User: I have a target and a starting antibody, shown as its heavy-chain and light-chain variable domains. How does the antibody sit?
Target, the sulfurtransferase complex subunit TusB from Shewanella: MILHLIKDTPANSSALNTCLRYARKQTDSILLSGNAVNCLLQAEVLAHLADYKIYVSQEDVAARGLTRFLKQIEQVNYSEFVALSLKYDKVISW
Starting design: VH: EVHLLESGGNLVQPGGSLRLSCAASGFDVNLYYISWVRQAPGKGLEWVSGVLFVFSRIDYADAVKGRFTITRDNSKNTLYLQMNSLRAEDTAIYYCAKDPTLVPDWDYFSWGQGTLVTVSS VL: DIQMTQSPSSLSASVGDRVTITCQASQDIGNLLAWYQQKPGKAPELRIYDASTLETGVPSRFSGSGSGTDFTFTISSLQPEDIATYYCQQEKSNPYTFGPGTKVDIK

Structure prediction before any mutation:
């Protein structure tokens, strides 16, 4: 079970696309932080995230004024991120 | 243009079943949180259920849990509310509503015009 | 479940009057509160979200304020087209409960 961390959008790096080649829908989760929280606002990118368990950084969502748009996505603050990371065998930053 | 159209409301006896349709156009029904909200005659609004299909999330209010089921037909960009074991208190206008969650568009929220369900002996 | 209350249940006011409606949540919902307007025979329409942000195209005479558990919706100068029932809705957690509504009429 792997928690995948993504901080950049596809426009700025290959991190998300590379991550999705290795991430397993049934066992892994993806945490979007930084500018990557914007990925959920783009229909093409959102369709590629289908059936993955997605988390977003609460702080990064709030800082970008996206709280209403992402209210249906589980948001985690720093302490919740620490607790979440302990549930996984590995944490990989892409 | 974003548009939602409810249909399937009818008169039905207590204990009966009915299927409501919410046909969507102008957006992909899978990518937005879509709710069913009902309003009994002369009463306020009551949230009934909601779905975000892209992440397989379906939510039901306690009053309808176990009796109502949301499904979809992707080829028609339509979701359904299957209502079983209907009771008199289920009598209402049923609206489907698009939440502006996730992919923003110029119409952040949209409601259909509603379909009337009457449960009466 | 988060319970929502509204006051008053109805009011009548003259054109040009300031109208104030309050909404109270049974627990802290931050600013995750919306205000809807429902004109007779029509579907509800969003007017305010995140407690104080006007939806696009909503006249500036509408405003909202509050956070936590206590919220206020104001029409600074009531117009004839504002005859409607107004509902608050919490958007913090499922079920996304509505207040019971406030009916606004013109004297």
């Amino acid at each position: 079970m792997i928690l995948h961390l993504i901080k950049d959008t596809p426009a700025n790096s290959s991190a998300l696309n590379t991550c999705l080649r290795y991430a397993r829908k049934q066992t892994d989760s993806i945490l979007l932080s930084g500018n990557a929280v914007n990925c959920l606002l783009q229909a093409e990118v959102l369709a590629h995230l289908a059936d993955y368990k997605i988390y977003v950084s609460q702080e990064d969502v709030a800082a970008r004024g996206l709280t209403r748009f992402l209210k249906q996505i589980e948001q985690v603050n720093y302490s919740e991120f620490v607790a979440l990371s302990l549930k996984y065998d590995k944490v990989i930053s892409w | 243009e974003v548009h939602l159209l409810e249909s399937g409301g009818n008169l039905v006896q207590p204990g009966g079943s009915l299927r409501l349709s919410c046909a969507a156009s102008g957006f992909d029904v899978n990518l937005y949180y879509i709710s069913w909200v009902r309003q009994a005659p002369g009463k306020g609004l009551e949230w009934v259920s909601g779905v975000l299909f892209v992440f397989s999330r379906i939510d039901y209010a306690d009053a309808v849990k176990g009796r109502f089921t949301i499904t979809r037909d992707n080829s028609k960009n339509t979701l359904y509310l299957q209502m079983n074991s209907l009771r008199a208190e289920d009598t209402a206008i049923y609206y489907c509503a698009k939440d502006p969650t996730l992919v923003p568009d110029w119409d952040y929220f949209s409601w259909g015009q509603g379909t009337l369900v009457t449960v009466s002996s | 479940d988060i319970q929502m209350t509204q006051s008053p249940s109805s009011l009548s006011a003259s054109v040009g009057d300031r109208v104030t409606i309050t909404c109270q949540a049974s627990q802290d919902i931050g600013n995750l509160l919306a205000w809807y307007q429902q004109k007779p025979g029509k579907a509800p329409e969003l007017r305010i979200y995140d407690a104080s942000t006007l939806e696009t195209g909503v006249p500036s005479r509408f405003s909202g304020s509050g956070s936590g558990t206590d919220f206020t919706f104001t029409i600074s100068s009531l117009q004839p087209e504002d005859i409607a029932t107004y509902y608050c809705q919490q958007e913090k957690s499922n079920p996304y409960t509505f207040g019971p509504g406030t009916k606004v009429d013109i004297k």

Model: Every structure and every binding outcome discussed here is computed by a model; none is a laboratory measurement. Residues are numbered sequentially along each chain.

The heavy-chain does most of the work. Its Phe55 lies against the target's Leu46, Leu49, Ile54 and Ile73, while heavy-chain Leu31, Leu102, Val103 and Pro104 cover nearby nonpolar surface. Heavy-chain Asp99 and light-chain Glu91 both form salt bridges with the target's Lys71. Next door, the target's Gln72 meets heavy-chain Tyr33 and Arg57 and light-chain Tyr96.

User: Take methionine in place of heavy-chain Leu102, with phenylalanine in place of light-chain Tyr49. What happens?

Model: Leu102, in CDR-H3, packs against the target's Leu46 and Ile73 and shares a backbone hydrogen bond with Phe69. Tyr49, in the light-chain framework, rests on Arg68. The variant is predicted to bind about the same, so the start remains the running best. Both new residues keep the old contacts, probably because each swap preserves the side chain's general character.

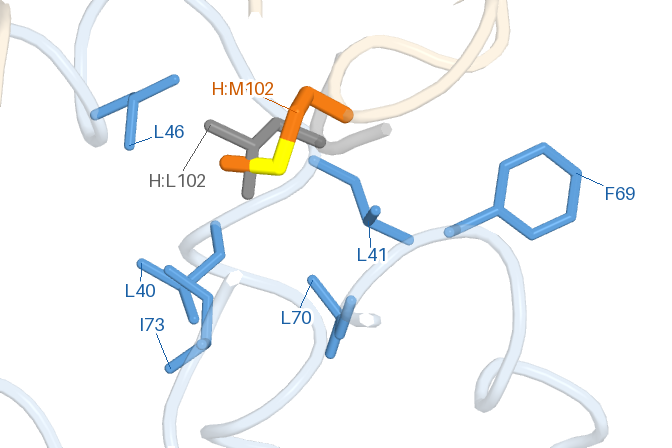
Methionine (orange) in place of heavy-chain Leu102 (gray), with target residues including Leu46, Phe69 and Ile73 in blue. Throughout, dashed lines are the polar contacts of just the one model drawn; only those that persist from model to model count as bonds in the text.

User: Next, aspartate in place of heavy-chain Tyr33, threonine in place of heavy-chain Pro104 and serine in place of light-chain Asp50?

Model: Tyr33, in CDR-H1, packs on the target's Gln72; Pro104, in CDR-H3, covers Leu41 and Phe69; Asp50, in CDR-L2, only grazes Arg68. This variant is predicted to bind far worse, and the running best is unchanged. The model finds no reliable placement, so there are no new contacts to read. Losing nonpolar surface at 33 and 104 may contribute, but the three mutations can't be separated.

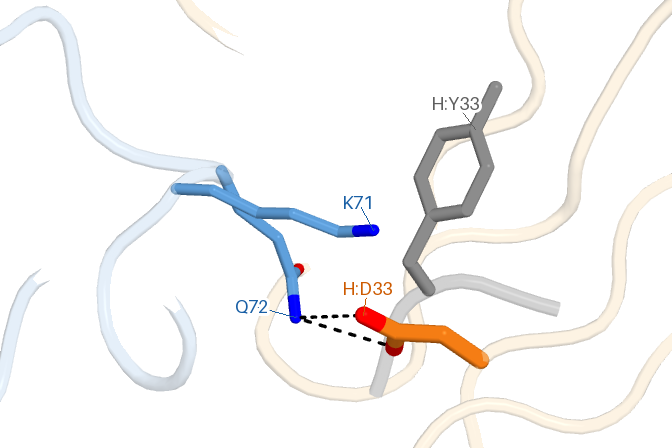
Aspartate in place of heavy-chain Tyr33, with the target's Lys71 and Gln72.

User: What about leucine in place of heavy-chain Phe55, proline in place of heavy-chain Arg57 and phenylalanine in place of light-chain Tyr96?

Model: Phe55, in CDR-H2, reaches Leu46, Leu49, Ile54 and Ile73 on the target. Arg57, also in CDR-H2, hydrogen-bonds to Gln72, as does Tyr96 in CDR-L3. Together the mutations are predicted to bind worse, and the start still leads. The bound arrangement is uncertain. One plausible reason is that neither proline nor phenylalanine has a side chain able to hydrogen-bond with Gln72.

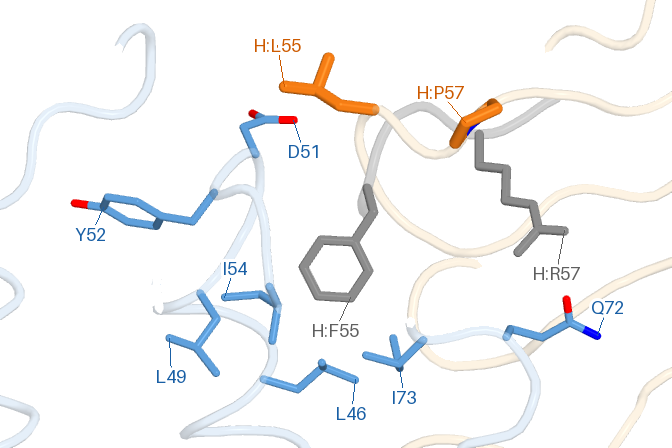
Leucine in place of heavy-chain Phe55 and proline in place of heavy-chain Arg57, laid onto the earlier pose near the target's Leu46, Ile54 and Gln72.

User: Try phenylalanine in place of heavy-chain Tyr33 and aspartate in place of light-chain Glu91.

Model: Tyr33 packs on the target's Gln72, and Glu91, in CDR-L3, has its salt bridge with Lys71. The variant is predicted to bind far better and becomes the running best. Phe33 still packs on Gln72. Asp91 keeps the salt bridge and adds a hydrogen bond from its backbone to Lys71, while light-chain Leu32 and Asp50 now pack on Arg68, with Asp50 also forming a salt bridge there. The added charge pairing likely helps, though the two mutations' shares are unknown.

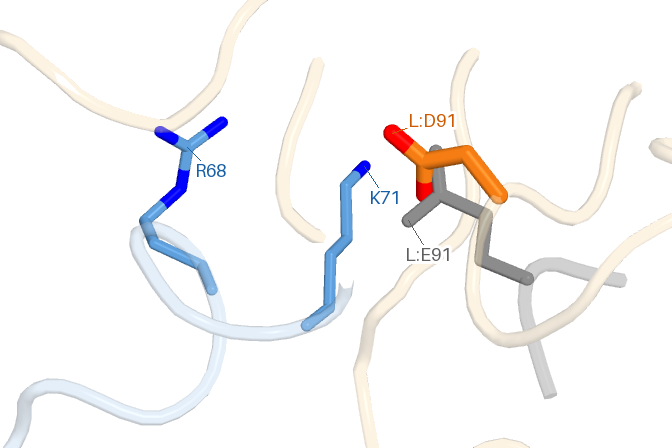
Aspartate in place of light-chain Glu91, with the target's Arg68 and Lys71.

User: On that design, put methionine in place of heavy-chain Leu52, leucine in place of heavy-chain Phe53 and alanine in place of heavy-chain Thr101?

Model: Leu52 and Phe53, in CDR-H2, make only marginal contact, near Gln72 and Ile73 and near Asp51 respectively. Thr101, in CDR-H3, packs on the target's Lys71. The result is predicted to bind worse, so the running best stands. Met52 and Leu53 sit much as before, but Ala101 merely brushes Phe69. Its smaller side chain may be part of the reason; heavy-chain Phe55 and Val103 also lose contacts, with Leu40 and Ala43.

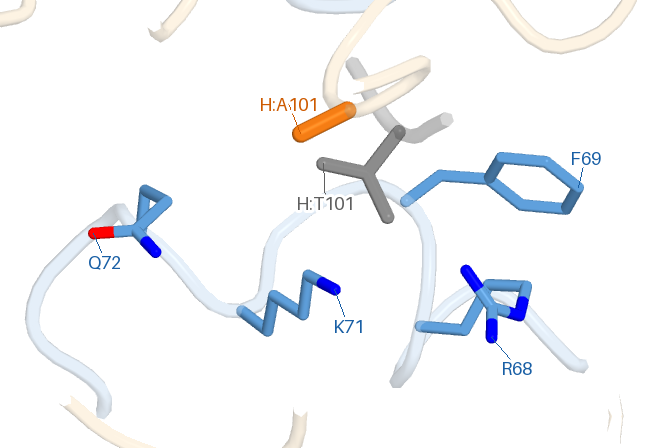
Alanine in place of heavy-chain Thr101, near the target's Arg68, Phe69, Lys71 and Gln72.

User: And asparagine in place of heavy-chain Tyr108, with arginine in place of light-chain Tyr96?

Model: Tyr108, in CDR-H3, packs on and hydrogen-bonds to the target's Arg68; Tyr96 hydrogen-bonds to Gln72. The pair is predicted to bind far worse and is dropped. Asn108 has no lasting contact, and Arg96 lands close to Lys71. Lost aromatic surface and like charges near each other could both matter.

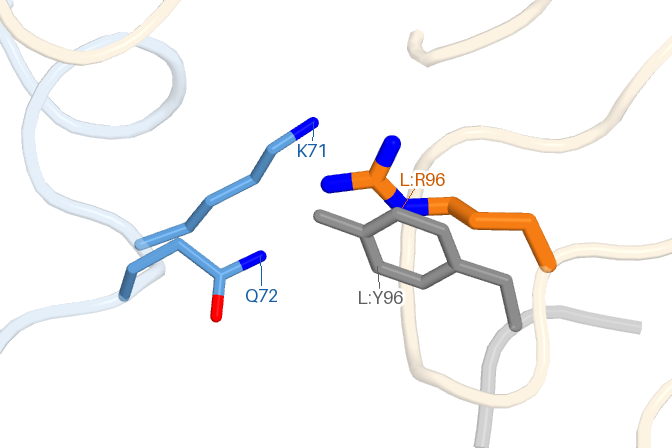
Arginine in place of light-chain Tyr96, with the target's Lys71 and Gln72.

User: Now proline in place of heavy-chain Phe55, aspartate in place of heavy-chain Arg57 and aspartate in place of light-chain Tyr49?

Model: In the running best, Phe55 touches the target's Leu40 as well as Leu46, Leu49, Ile54 and Ile73. Arg57 packs on and hydrogen-bonds to Gln72, whereas Tyr49 has no steady contact. This variant is predicted to bind far worse, leaving the running best in place. No dependable pose emerges. Proline's lack of an aromatic ring at 55 is a likely factor, but not an isolated one.

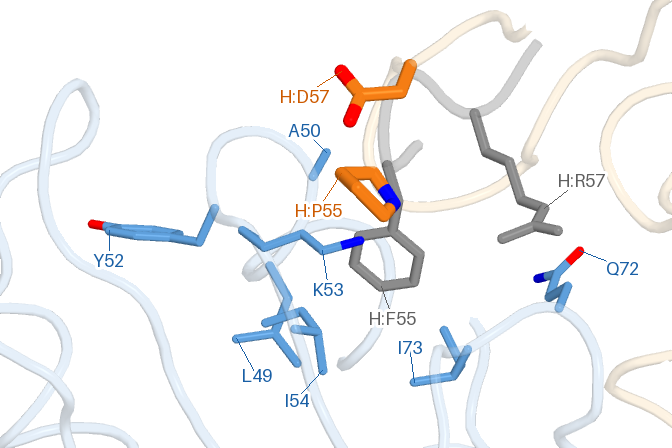
Proline in place of heavy-chain Phe55 and aspartate in place of heavy-chain Arg57, near the target's Leu49, Ile54 and Gln72.

User: How about isoleucine in place of heavy-chain Thr101 and leucine in place of heavy-chain Pro104?

Model: Thr101 packs on the target's Lys71 and Pro104 on Phe69. The double mutation is predicted to bind worse and isn't kept. Ile101 actually touches more, reaching Phe69, Lys71 and Gln72, but Leu104 only skims Leu41. Heavy-chain Leu31 and Val103 also lose Ala43. Perhaps the bulkier residues disturb their neighbors; the contacts don't settle it.

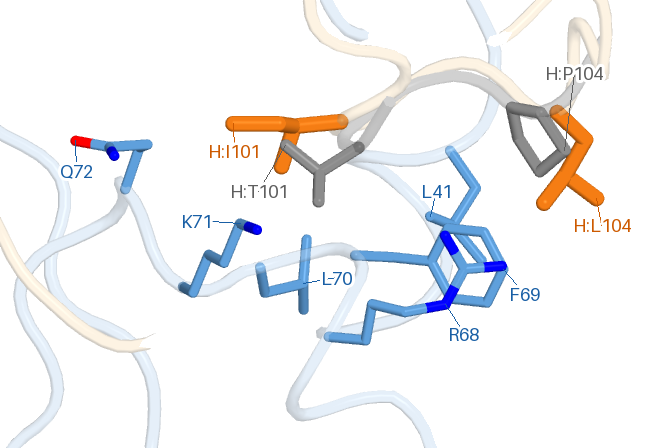
Isoleucine in place of heavy-chain Thr101 and leucine in place of heavy-chain Pro104, near the target's Leu41, Phe69 and Lys71.

User: Would tryptophan in place of heavy-chain Phe55, plus phenylalanine in place of light-chain Tyr96, change things?

Model: Phe55 fills its nonpolar site from Leu40 to Ile73, and Tyr96 hydrogen-bonds to the target's Gln72. The variant is predicted to bind far worse, so the running best holds. Its pose is unreliable. Tryptophan may be too large for the site, and phenylalanine lacks the hydroxyl; either or both could be responsible.

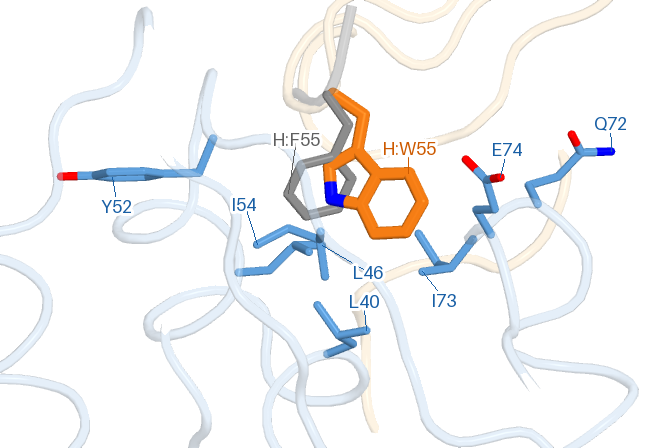
Tryptophan in place of heavy-chain Phe55, laid onto the earlier pose near the target's Leu46, Ile54 and Ile73.

User: Consider tryptophan in place of heavy-chain Leu102, histidine in place of light-chain Tyr49 and methionine in place of light-chain Tyr96.

Model: Leu102 packs on the target's Leu46 and Ile73 and has its backbone hydrogen bond with Phe69. Tyr49 is idle, and Tyr96 hydrogen-bonds to Gln72. The trio is predicted to bind far worse and goes no further. Trp102 spreads over Leu46, Leu70, Gln72 and Ile73 but loses the backbone bond; Met96 grazes Lys71 and Gln72, and His49 stays idle. Tryptophan's bulk probably shifts the loop, though Met96 may add to the harm.

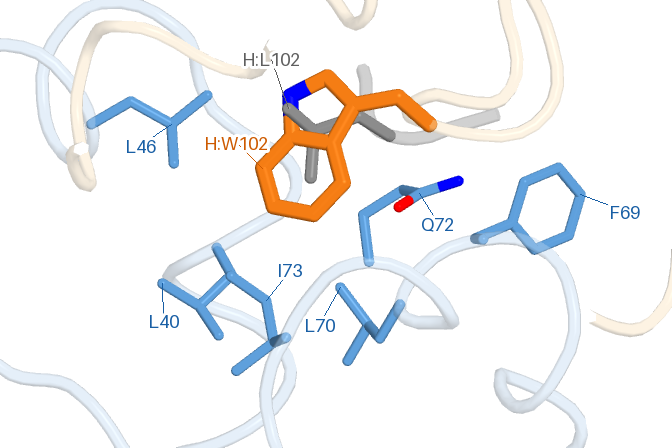
Tryptophan in place of heavy-chain Leu102, with the target's Leu46, Leu70, Gln72 and Ile73.

User: Next, histidine in place of heavy-chain Val54 and isoleucine in place of heavy-chain Leu102?

Model: Val54, in CDR-H2, packs on the target's Leu46 and Ala50 and pairs with Asp51 backbone to backbone. Leu102 has the contacts just described for the running best. The variant is predicted to bind worse and is set aside. His54 keeps its predecessor's contacts and adds Ala47 and a hydrogen bond to Leu46's backbone. Ile102, however, keeps only Leu46. Isoleucine's different shape may cost the rest, but histidine's effect is not isolated.

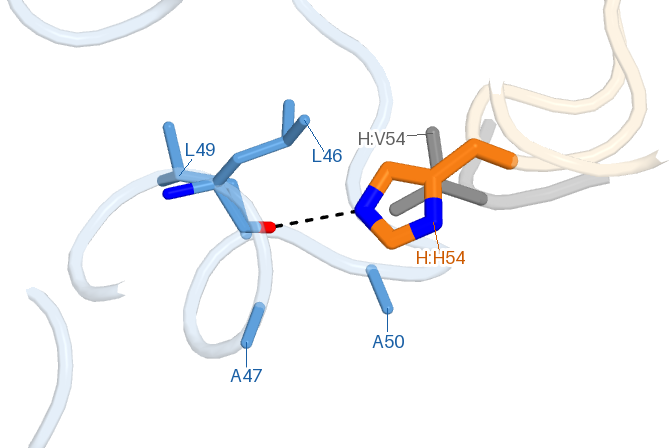
Histidine in place of heavy-chain Val54, near the target's Leu46, Ala47, Leu49 and Ala50.

User: Then lysine in place of heavy-chain Arg57, asparagine in place of heavy-chain Pro100 and tyrosine in place of heavy-chain Phe109?

Model: Arg57 packs on and hydrogen-bonds to the target's Gln72. In CDR-H3, Pro100 just reaches Arg68 and Phe109 has no steady contact. The combination is predicted to bind better and is now the running best. Lys57 keeps the packing without the hydrogen bond, Asn100 packs on Phe69, and Tyr109 hydrogen-bonds to Arg68. Tyrosine's added hydroxyl is a reasonable explanation for that last gain; no mutation can claim the result alone.

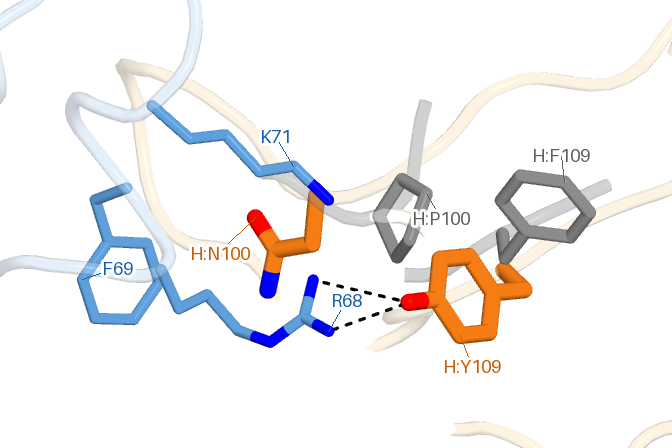
Asparagine in place of heavy-chain Pro100 and tyrosine in place of heavy-chain Phe109, with the target's Arg68, Phe69 and Lys71.

User: From there, aspartate in place of heavy-chain Phe55, tyrosine in place of light-chain Asp50 and tyrosine in place of light-chain Asp91?

Model: Phe55 occupies the nonpolar site, Asp50 has a salt bridge with the target's Arg68, and Asp91 has salt bridges with both Arg68 and Lys71. This variant is predicted to bind far worse; the running best survives. The model can't place it with confidence. The likely problem is mismatched chemistry: a charge put against nonpolar residues, and acids removed from beside basic ones.

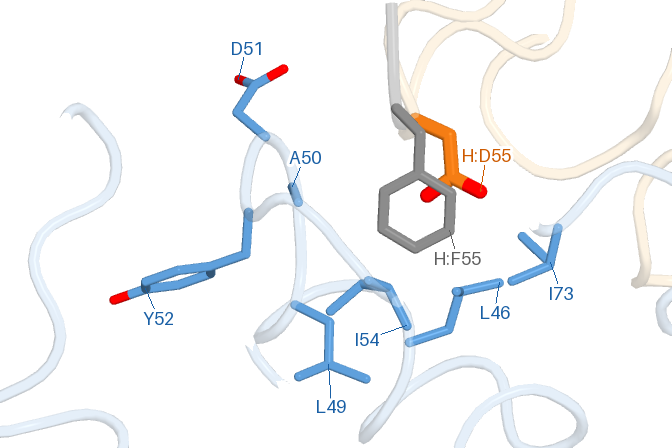
Aspartate in place of heavy-chain Phe55, laid onto the earlier pose near the target's Leu46, Leu49, Ile54 and Ile73.

User: What of three light-chain mutations: histidine in place of Asp50, asparagine in place of Asp91 and phenylalanine in place of Tyr96?

Model: The two aspartates form the salt bridges to the target's Arg68 and Lys71, and Tyr96 hydrogen-bonds to Gln72. The variant is predicted to bind far worse and is not carried forward. Its pose is again unclear. Losing both negative charges opposite two basic residues is the simplest explanation, with Tyr96's lost hydroxyl a possible contributor.

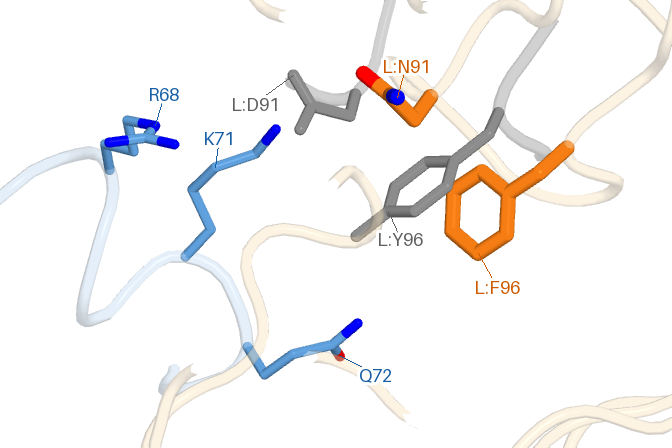
Asparagine in place of light-chain Asp91 and phenylalanine in place of light-chain Tyr96, with the target's Arg68, Lys71 and Gln72.

User: Try glutamate in place of heavy-chain Asp99, glutamate in place of heavy-chain Thr101 and histidine in place of light-chain Asn94.

Model: Asp99 has a salt bridge with the target's Lys71, Thr101 now packs on Gln72, and Asn94, in CDR-L3, hydrogen-bonds to Gln72. The trio is predicted to bind far worse, and the running best remains. Yet the edited positions keep their contacts, and both glutamates add hydrogen bonds to Gln72. The losses lie elsewhere: Phe55 to Leu40, Asn100 to Phe69 and Tyr109 to Arg68. Longer side chains may displace the loop, but these contacts don't fully explain the size of the drop.

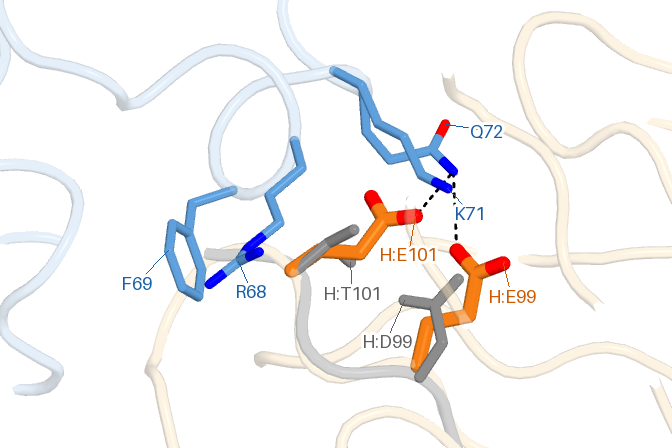
Glutamates in place of heavy-chain Asp99 and Thr101, with the target's Arg68, Phe69, Lys71 and Gln72.

User: And alanine in place of heavy-chain Thr101 with arginine in place of light-chain Leu32?

Model: Thr101 packs on the target's Gln72, and Leu32, in CDR-L1, packs on Arg68. The pair is predicted to bind worse, so it is discarded. Ala101 scarcely meets Phe69 and Lys71. Arg32 still packs on Arg68 but sits close to both basic residues, and like-charge repulsion is a likely cost. Contacts from Asn100, Tyr109 and light-chain Asp91 to this region are lost too.

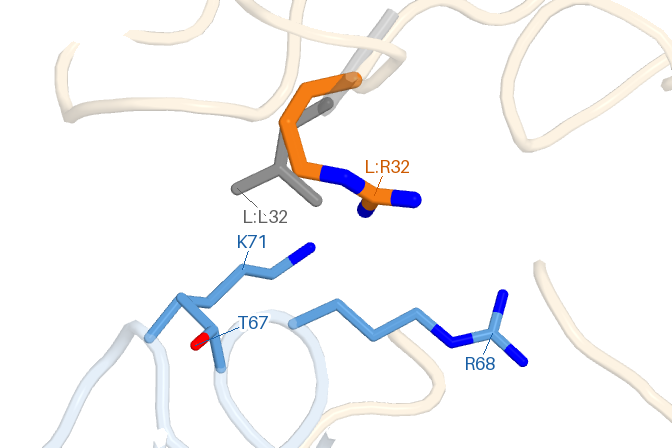
Arginine in place of light-chain Leu32, near the target's Thr67, Arg68 and Lys71.

User: Now tyrosine in place of heavy-chain Leu31, leucine in place of heavy-chain Val103 and proline in place of heavy-chain Asp107?

Model: Leu31, in CDR-H1, packs on the target's Leu46, and Val103 on Ala43; Asp107, in CDR-H3, has no steady contact. The variant is predicted to bind better and takes over as the running best. Tyr31 extends to Ala47, while Leu103 covers Leu41, Gln42, Ala43 and Leu46. Pro107 still touches nothing. Larger side chains covering more nonpolar surface probably help, even though Leu102's backbone bond to Phe69 and Asp91's salt bridge with Arg68 are lost.

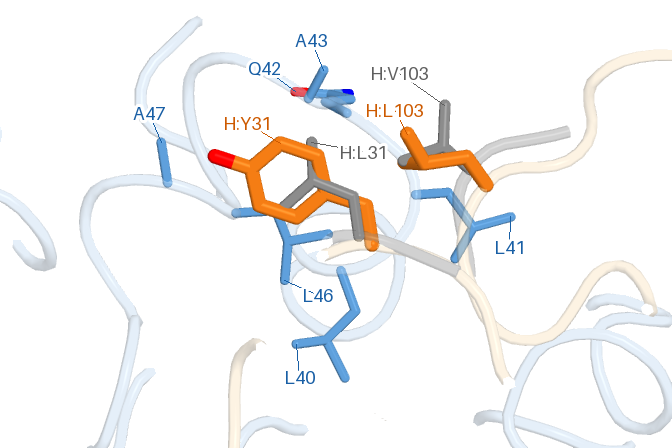
Leucine in place of heavy-chain Val103 and tyrosine in place of heavy-chain Leu31, near the target's Leu41, Ala43, Leu46 and Ala47.

User: On this design, isoleucine in place of heavy-chain Leu52, asparagine in place of heavy-chain Tyr108 and glycine in place of light-chain Tyr96?

Model: Leu52 barely meets the target's Gln72 and Ile73, Tyr108 packs on Arg68 and Phe69, and Tyr96 hydrogen-bonds to Gln72. The variant is predicted to bind far worse, and the running best keeps its place. Ile52 gains packing on Gln72, but Asn108 hardly touches Arg68 and Gly96 touches nothing. Removing two aromatic side chains is the probable reason.

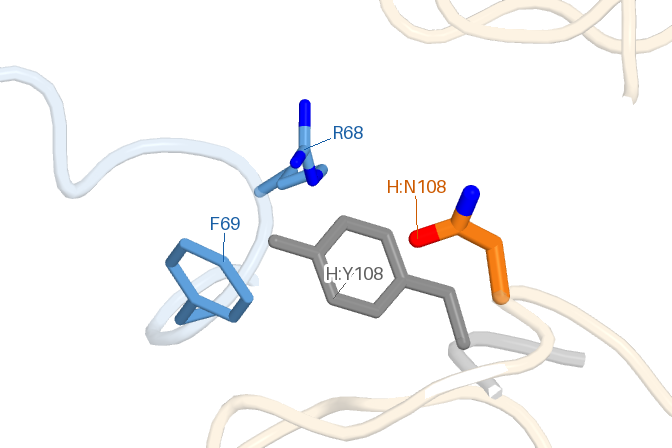
Asparagine in place of heavy-chain Tyr108, with the target's Arg68 and Phe69.

User: So which design stands at the end?

Model: The one with heavy-chain Tyr31, Leu103 and Pro107, built on the two earlier improvements. It is predicted to bind far better than the start, with a confident modelled interface.
Final design: VH: EVHLLESGGNLVQPGGSLRLSCAASGFDVNYYFISWVRQAPGKGLEWVSGVLFVFSKIDYADAVKGRFTITRDNSKNTLYLQMNSLRAEDTAIYYCAKDNTLLPDWPYYSWGQGTLVTVSS VL: DIQMTQSPSSLSASVGDRVTITCQASQDIGNLLAWYQQKPGKAPELRIYDASTLETGVPSRFSGSGSGTDFTFTISSLQPEDIATYYCQQDKSNPYTFGPGTKVDIK

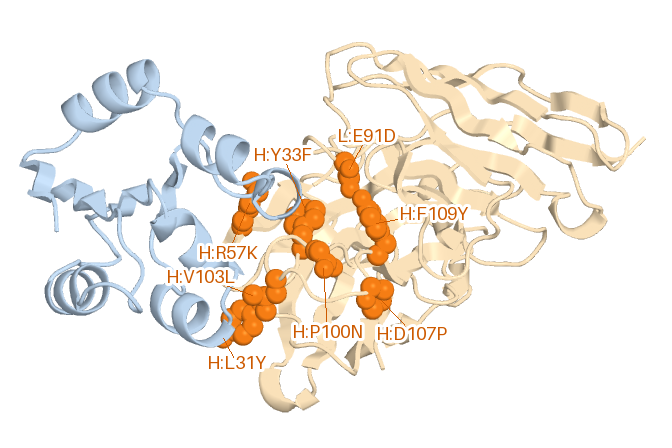
The whole final complex, target in pale blue and binder in pale orange, with side chains that differ from the start as orange spheres.

User: What does this target want from a binder?

Model: The predictions favor a nonpolar core flanked by acids. At heavy-chain 55, phenylalanine suits the site formed by Leu40, Leu46, Leu49, Ile54 and Ile73; every variant with leucine, proline, tryptophan or aspartate there fares worse, always alongside other mutations. Around it, the predictions favor tyrosine at heavy-chain 31 and leucine at 103. At 102, leucine or methionine serves, while variants with isoleucine or tryptophan do worse.

Opposite the target's Arg68 and Lys71, they favor acids: aspartate at heavy-chain 99 and at light-chain 50 and 91. Avoid adding positive charge at light-chain 32 or 96. More acid is not automatically better, as the glutamate variant shows.

For Gln72, the predictions favor phenylalanine at heavy-chain 33, lysine at 57, and tyrosine at light-chain 96, whose hydroxyl can hydrogen-bond. Heavy-chain Tyr108 also looks worth keeping for its aromatic packing on Arg68 and Phe69, and Thr101 and Pro104 for want of a better replacement. Most of these mutations were modelled in groups, so these are preferences to test one at a time, not settled rules.